Client: The target is an antibiotic biosynthesis monooxygenase from Hyphomicrobiales.

Target sequence: MTARRDGYAVIVTFAVEPAYREAFRHAILGNASASRTLEPGCSVFDVCESEDGSEVFLYEIYDSEAAFREHLATDHFRRFDALVAPWVVDKRVKTYHRLVKD

Starting nanobody, numbered sequentially along the chain: DVQLVESGGGVVQPGGSLRLSCVASGYAISLYSMGWYRQAPGKEREKVAHIMTDGTTFYADSAKGRFTISRDESKNTVYLQMNSLRPEDTAAYYCRADLNILLPSYWGQGTLVTVSS

Predicted complex (target, then binder):
Amino acid sequence: MTARRDGYAVIVTFAVEPAYREAFRHAILGNASASRTLEPGCSVFDVCESEDGSEVFLYEIYDSEAAFREHLATDHFRRFDALVAPWVVDKRVKTYHRLVKD
Amino acid sequence: DVQLVESGGGVVQPGGSLRLSCVASGYAISLYSMGWYRQAPGKEREKVAHIMTDGTTFYADSAKGRFTISRDESKNTVYLQMNSLRPEDTAAYYCRADLNILLPSYWGQGTLVTVSS
């Protein structure tokens, strides 16, 4: 019994400027919906937030790193990125190969 | 393989000026959103200034009117001109580059600014 790599996970945490937390919530939920709807290579895009909304956590699964790079090139991502980048105080991004059971 | 090297820090008296430089290699800075952050001892790292790929700038309230972020694409360099320095500006200053919000940031190693008499 072995495991294989099947999927490319992108984990992101954002610290968001207080004045823009509600706007960020709406924008990221729209981007998450567009990603799941318009990108066949995006299978998971979960958006979570801390109790006071100061931190936003993303769990994204793509078919491959190439599919993630395609996400970065989409119109909906590029517009989202340009809109929210000034509102982000800090971020952490980590990527993983998702393991699945054979 | 973006590398960022800061320079220009030092010791200055209150009211003085310093110009920090951040030289990037491996990528053209025109493709990146560039920022300056600082961290004083015992404090969290905070954004000081930021310049977007389209040239739009943003400043922390503590920096407005005193600090100016700029870039020179021919030298692949981002600057922070700091005027009217105060003791509370004492910190390690870091350059940061972001291609977008979903990719990891690139950070320099920092340059120390000390404002004291």
């Amino acid at each position: 019994m072995t495991a294989r790599r099947d999927g490319y996970a992108v984990i992101v945490t954002f610290a968001v400027e207080p004045a823009y937390r509600e706007a960020f919530r709406h924008a990221i939920l729209g981007n998450a919906s567009a990603s799941r709807t318009l990108e066949p290579g995006c299978s998971v895009f979960d958006v979570c937030e801390s109790e006071d909304g100061s931190e936003v956590f993303l769990y994204e699964i793509y078919d491959s790193e190439a599919a993630f790079r395609e996400h970065l090139a989409t119109d909906h991502f590029r517009r989202f990125d340009a809109l929210v980048a000034p509102w982000v105080v800090d971020k952490r991004v980590k990527t993983y190969h998702r393991l699945v059971k054979d | 393989d973006v590398q960022l090297v800061e320079s220009g820090g030092g010791v200055v008296q209150p009211g003085g000026s310093l110009r920090l430089s951040c030289v990037a290699s491996g990528y053209a800075i025109s493709l990146y959103s560039m920022g300056w952050y600082r961290q004083a001892p015992g404090k969290e790292r905070e954004k000081v200034a930021h310049i977007m790929t389209d040239g739009t700038t943003f400043y922390a309230d503590s920096a407005k009117g005193r600090f100016t972020i700029s870039r020179d694409e021919s030298k692949n360099t981002v600057y922070l001109q700091m005027n009217s320095l105060r003791p509370e500006d004492t910190a390690a200053y870091y350059c940061r580059a972001d291609l977008n919000i979903l990719l990891p940031s690139y950070w320099g190693q920092g340059t120390l600014v000390t404002v004291s008499s």

Consultant: All structures and binding effects discussed here are computed rather than measured.

Client: In the first trial, will the target be bound less tightly after the binder substitutions I101->Q/P104->A?

Consultant: Yes, far less tightly, by prediction. In the binder's CDR3, I101 nestles among target F14, F77, F80, D81 and A85, while P104 rests on target V93. The variant cannot be placed reliably. A polar glutamine may suit that largely hydrophobic pocket poorly, but losing the rigid proline could also matter. The starting sequence remains the working design.

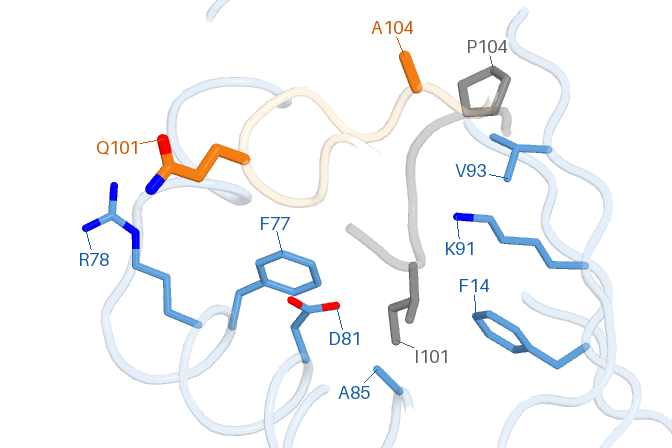
I101->Q/P104->A is overlaid on the earlier pose near target F14, F77 and V93, with old side chains gray, new ones orange and target residues blue. Only one of the repeated predictions is pictured each time, with dashes for its possible hydrogen bonds; the discussion ignores those that don't recur across predictions.

Client: Is L102->I/S105->R bad news for binding?

Consultant: Yes, the prediction is very bad news. In CDR3, L102 lies against the target's helical F68, L72 and F77, whereas S105 only grazes target K91. No dependable binding arrangement emerges. Isoleucine's branching might spoil the fit, or arginine might repel K91, but the effects cannot be separated. Neither is kept.

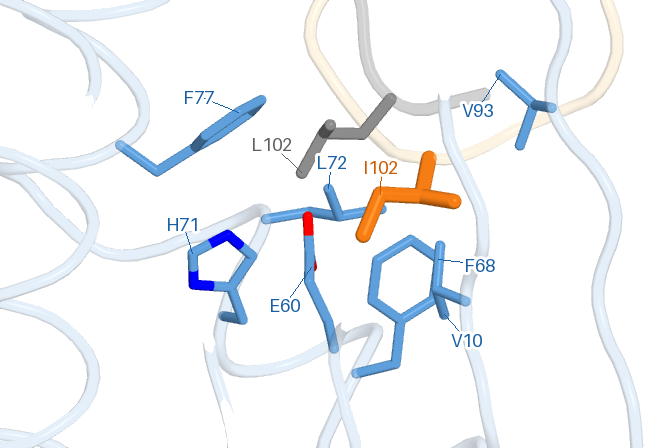
L102->I is overlaid on the earlier pose beside target F68, L72 and F77.

Client: Imagine the working design with only D98->E/L103->Y changed. How would its affinity compare?

Consultant: Its predicted affinity is much lower, so the pair is dropped. Both CDR3 residues hold target K91, D98 by a salt bridge and L103 by a backbone hydrogen bond. L103 also meets target F68 and L72. The new contacts are uncertain, though the longer acid or the bulkier ring could plausibly upset this arrangement.

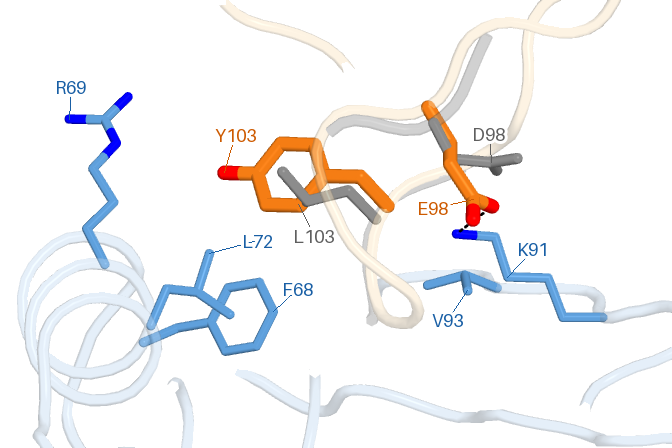
D98->E/L103->Y is shown with target F68, L72 and K91.

Client: Does R96->T/P104->R weaken the interaction?

Consultant: Yes, it is predicted to weaken it greatly, and the working design stays. Threonine cannot reproduce the salt bridge from binder R96 to target D90, and a flexible, charged arginine replaces the proline against target V93. Either could hurt, but there is no trustworthy model of the complex to say which.

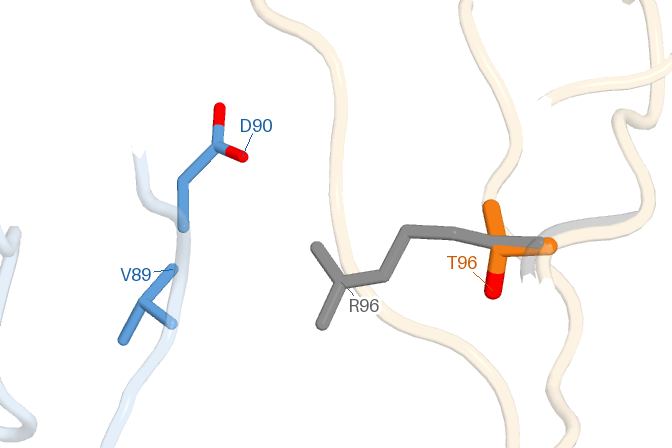
R96->T is overlaid on the earlier pose next to target V89 and D90.

Client: Is the F58->Y/I101->V variant worse at binding than the working design?

Consultant: No, their predicted binding is comparable. In CDR2, tyrosine leans on target P86 just as phenylalanine does. Binder V101 keeps the contacts with target F14, F77, F80 and A85 and the backbone hydrogen bond to D81, trading its packing against D81 for V84. Both substitutions seem to preserve the essential chemistry, but neither is carried forward.

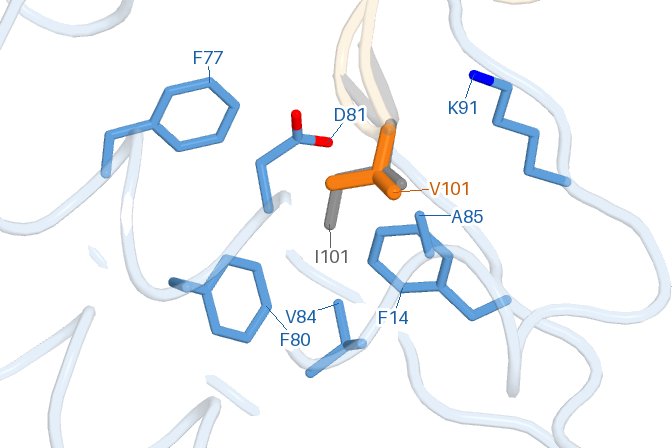
I101->V is shown among target F14, F77, F80, V84 and A85.

Client: Will the target be bound less tightly after T53->K?

Consultant: No, more tightly, according to the prediction. T53, in the binder's CDR2, has no lasting contact with the target. Lysine forms a salt bridge with D81 on a target helix, so its reach and positive charge probably explain the gain. K53 joins the working design.

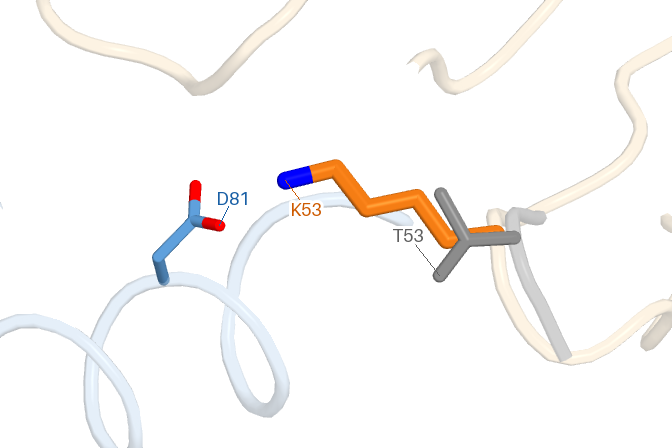
T53->K is shown with target D81.

Client: Is M52->S bad news for binding?

Consultant: No, it is predicted to be good news. M52 in CDR2 lies against target A85 and P86, while serine only brushes P86. Binder H50 now settles on both residues, and framework K47 gains a hydrogen bond to the backbone of target A85, although binder P104 loses touch with target V93. Removing bulk may let the neighbors sit closer. S52 is kept.

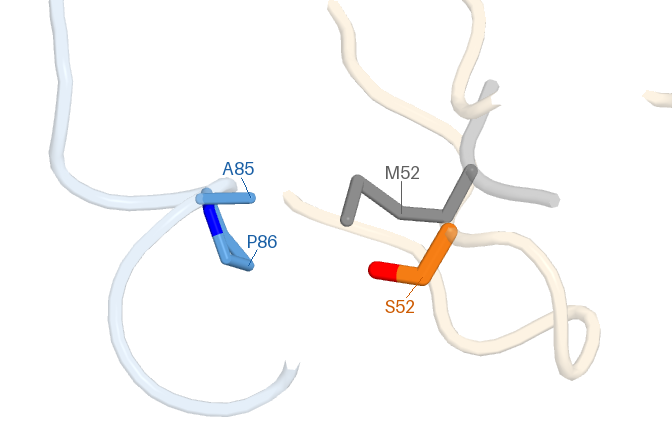
M52->S is shown beside target A85 and P86.

Client: Suppose this working design takes on L102->G/L103->Y. How would its affinity compare?

Consultant: Much lower affinity is expected, so the pair is discarded. Binder L102 touches target V12, F68, L72 and F77, and L103 shares F68 and L72. The variant's placement is unresolved. Glycine removes a hydrophobic side chain and loosens the backbone, while tyrosine adds bulk next door, and either might disrupt this patch.

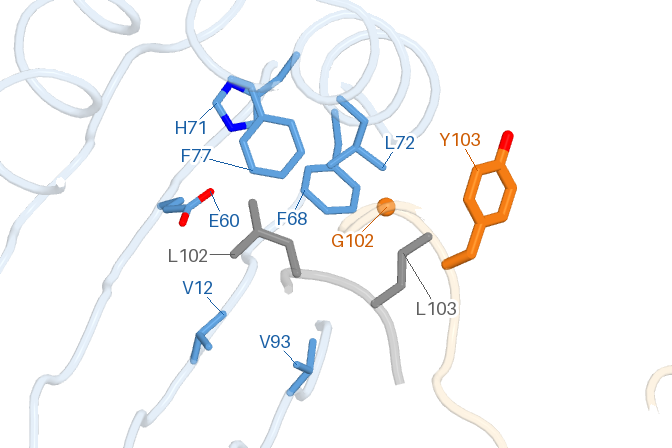
L102->G/L103->Y is overlaid on the earlier pose near target V12, F68, L72 and F77.

Client: Does I101->V on its own weaken the interaction?

Consultant: No, the modelled interaction is essentially unaffected. Valine retains target F14, F77, F80 and A85 and the backbone hydrogen bond to D81, and adds packing against D81 and V84. The pocket apparently accepts either branched aliphatic residue. The working design keeps I101.

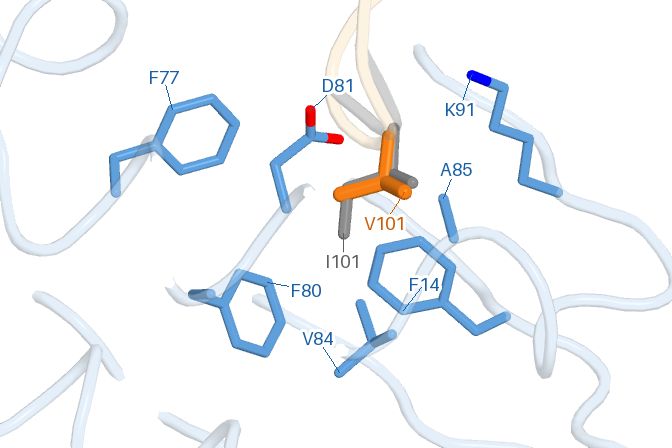
I101->V is shown with target F14, F77, F80, D81 and V84.

Client: Is the I101->F variant worse at binding than the working design?

Consultant: Yes, far worse in the prediction, and it is set aside. The ring still meets target F14, F77 and F80, loses A85, and reaches F24, L58 and V88, while its backbone gains a hydrogen bond to K91. Binder L102 exchanges target V12 for E60, and binder P104 regains target V93. These contacts alone do not explain the drop. Fitting a large ring may strain the pocket or the loop.

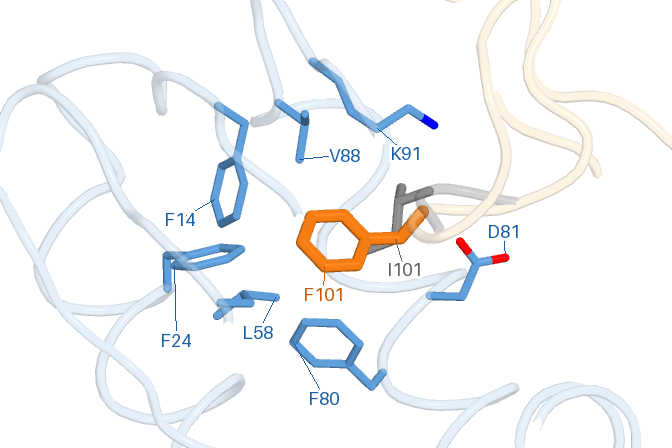
I101->F is shown among target F14, F24, L58, F80 and V88.

Client: Will the target be bound less tightly after K53->Y/L103->Y?

Consultant: Yes, the computed binding is far looser, so neither is adopted. Tyrosine lacks the charge for binder K53's salt bridge to target D81, and the leucine against target F68 and L72 is replaced too. With no reliable picture of the new complex, the blame cannot be divided.

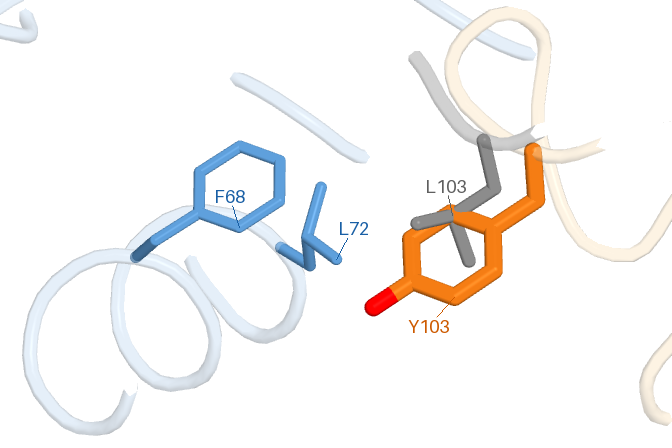
L103->Y is shown beside target F68 and L72.

Client: Does L102->Y/L103->V spell trouble for binding?

Consultant: Yes, a large loss is predicted. Binder Y102 keeps the leucine's partners, reaches target V10 and hydrogen bonds to target E60 and H71. However, binder V103 loses target F68 and L72, keeping only its backbone bond to K91. Framework Y37 and K47 also lose their hydrogen bonds to the target backbone at V89, A85 and V88, although binder R96 gains one to V88. The local gains may come at the cost of the wider fit, and the pair is not kept.

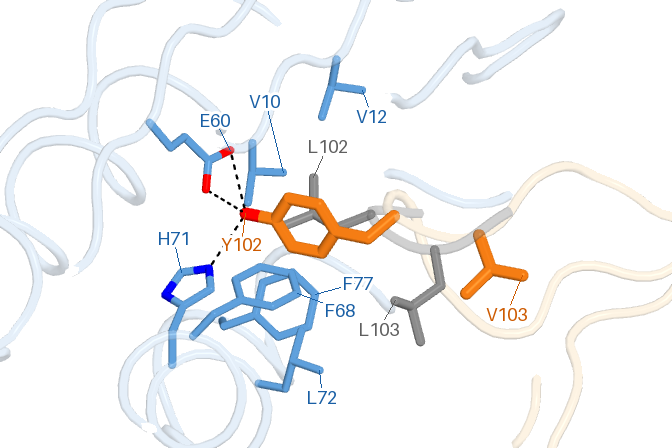
L102->Y/L103->V is shown with target E60, F68, H71 and L72.

Client: Picture the working design with just H50->W/L103->Y. How would its affinity compare?

Consultant: It is predicted to be much lower, and the working design stands. In CDR2, tryptophan covers target A85 and P86 as histidine does. Binder Y103 keeps target L72 and the backbone bond to K91 but loses F68, while binder I101 gains a backbone bond to target K91. Every variant with Y103 so far fares badly, which casts suspicion on it, but it always comes with another substitution.

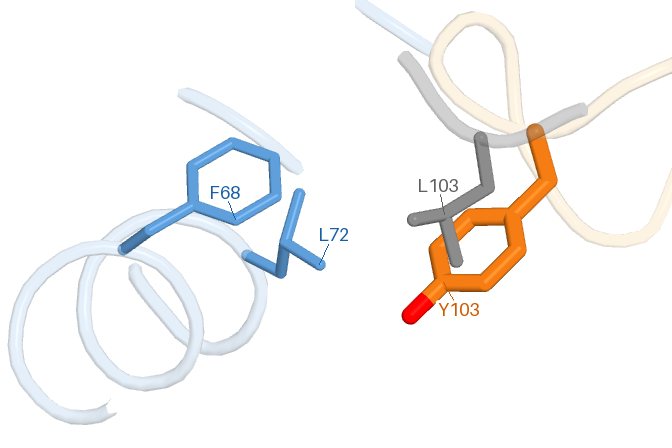
L103->Y is shown near target F68 and L72.

Client: Does N100->I weaken the interaction?

Consultant: Yes, the prediction is a severe weakening, so N100 stays. This CDR3 asparagine touches target F77 and makes a backbone hydrogen bond to target K91. With isoleucine, no convincing bound position is found. The small polar side chain may support a loop shape that a branched hydrophobic one cannot.

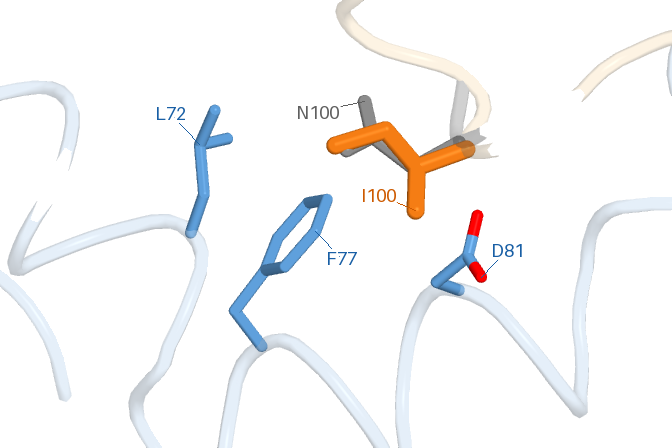
N100->I is shown with target L72, F77 and D81.

Client: Is the S33->A/I101->V variant worse at binding than the working design?

Consultant: No, it is predicted to bind better, and both substitutions are carried forward. Position 33, in CDR1, makes no sustained target contact as serine or alanine. Binder V101 keeps isoleucine's contacts and adds target V84. Since I101->V alone makes little difference on the same background, S33->A seems to matter, alone or together with valine. The contacts do not reveal how.

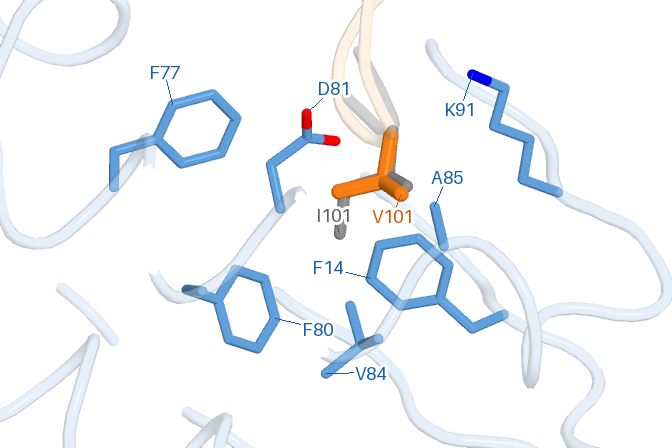
I101->V is shown amid target F14, F77, F80, V84 and A85.

Client: Will the target be bound less tightly after L99->K?

Consultant: No, about equally tightly, by prediction. At this CDR3 position, leucine and lysine both merely skim target D81, and no salt bridge appears. A positive charge near an acid presumably helps only when it is positioned to pair with it. L99 is retained.

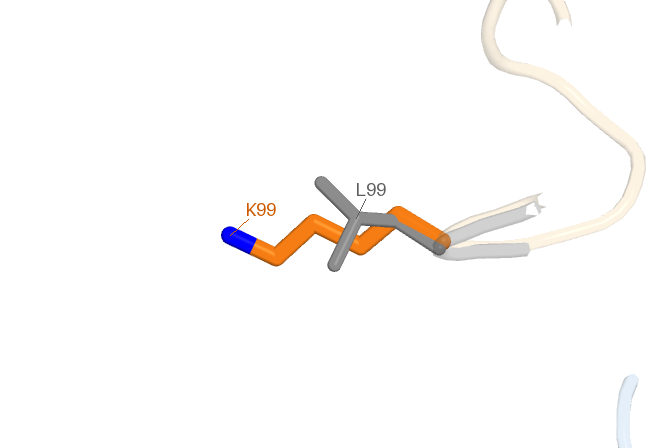
L99->K is shown with no target residue near enough to be drawn.

Client: Which design comes out best overall, and what does this target want from a binder?

Consultant: The best carries S33->A/M52->S/T53->K/I101->V. It is predicted to bind far better than the start, and its interface is modelled with confidence.

Final sequence: DVQLVESGGGVVQPGGSLRLSCVASGYAISLYAMGWYRQAPGKEREKVAHISKDGTTFYADSAKGRFTISRDESKNTVYLQMNSLRPEDTAAYYCRADLNVLLPSYWGQGTLVTVSS

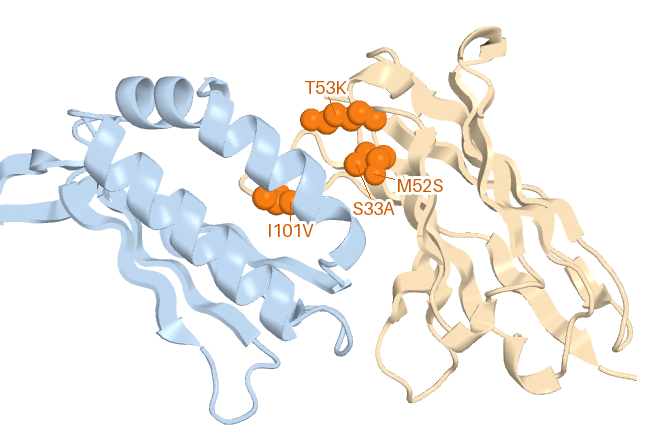
The whole final complex shows the target in pale blue and the binder in pale orange, with side chains that differ from the start as orange spheres.

Consultant: The predictions favor an aliphatic CDR3 against the target's aromatic surface. That means valine or isoleucine at binder position 101 for target F14, F77 and F80, and leucines at 102 and 103 for target F68 and L72. They also favor keeping binder N100 and D98, which hold target K91 through a backbone hydrogen bond and a salt bridge.

Around that core, they favor lysine at binder position 53 to pair with target D81, and a small serine at 52, which seems to let binder H50 reach target A85 and P86. Binder F58 lies against target Y20 and P86, framework Y37 and K47 hydrogen bond to the target backbone, and alanine at binder position 33 appears useful alongside V101.

They argue against phenylalanine at binder position 101 and isoleucine at 100. Glutamine at 101 and replacements of either leucine, at 102 or 103, also look risky, though that evidence comes only from paired substitutions. Additional contacts alone are no assurance of better predicted binding.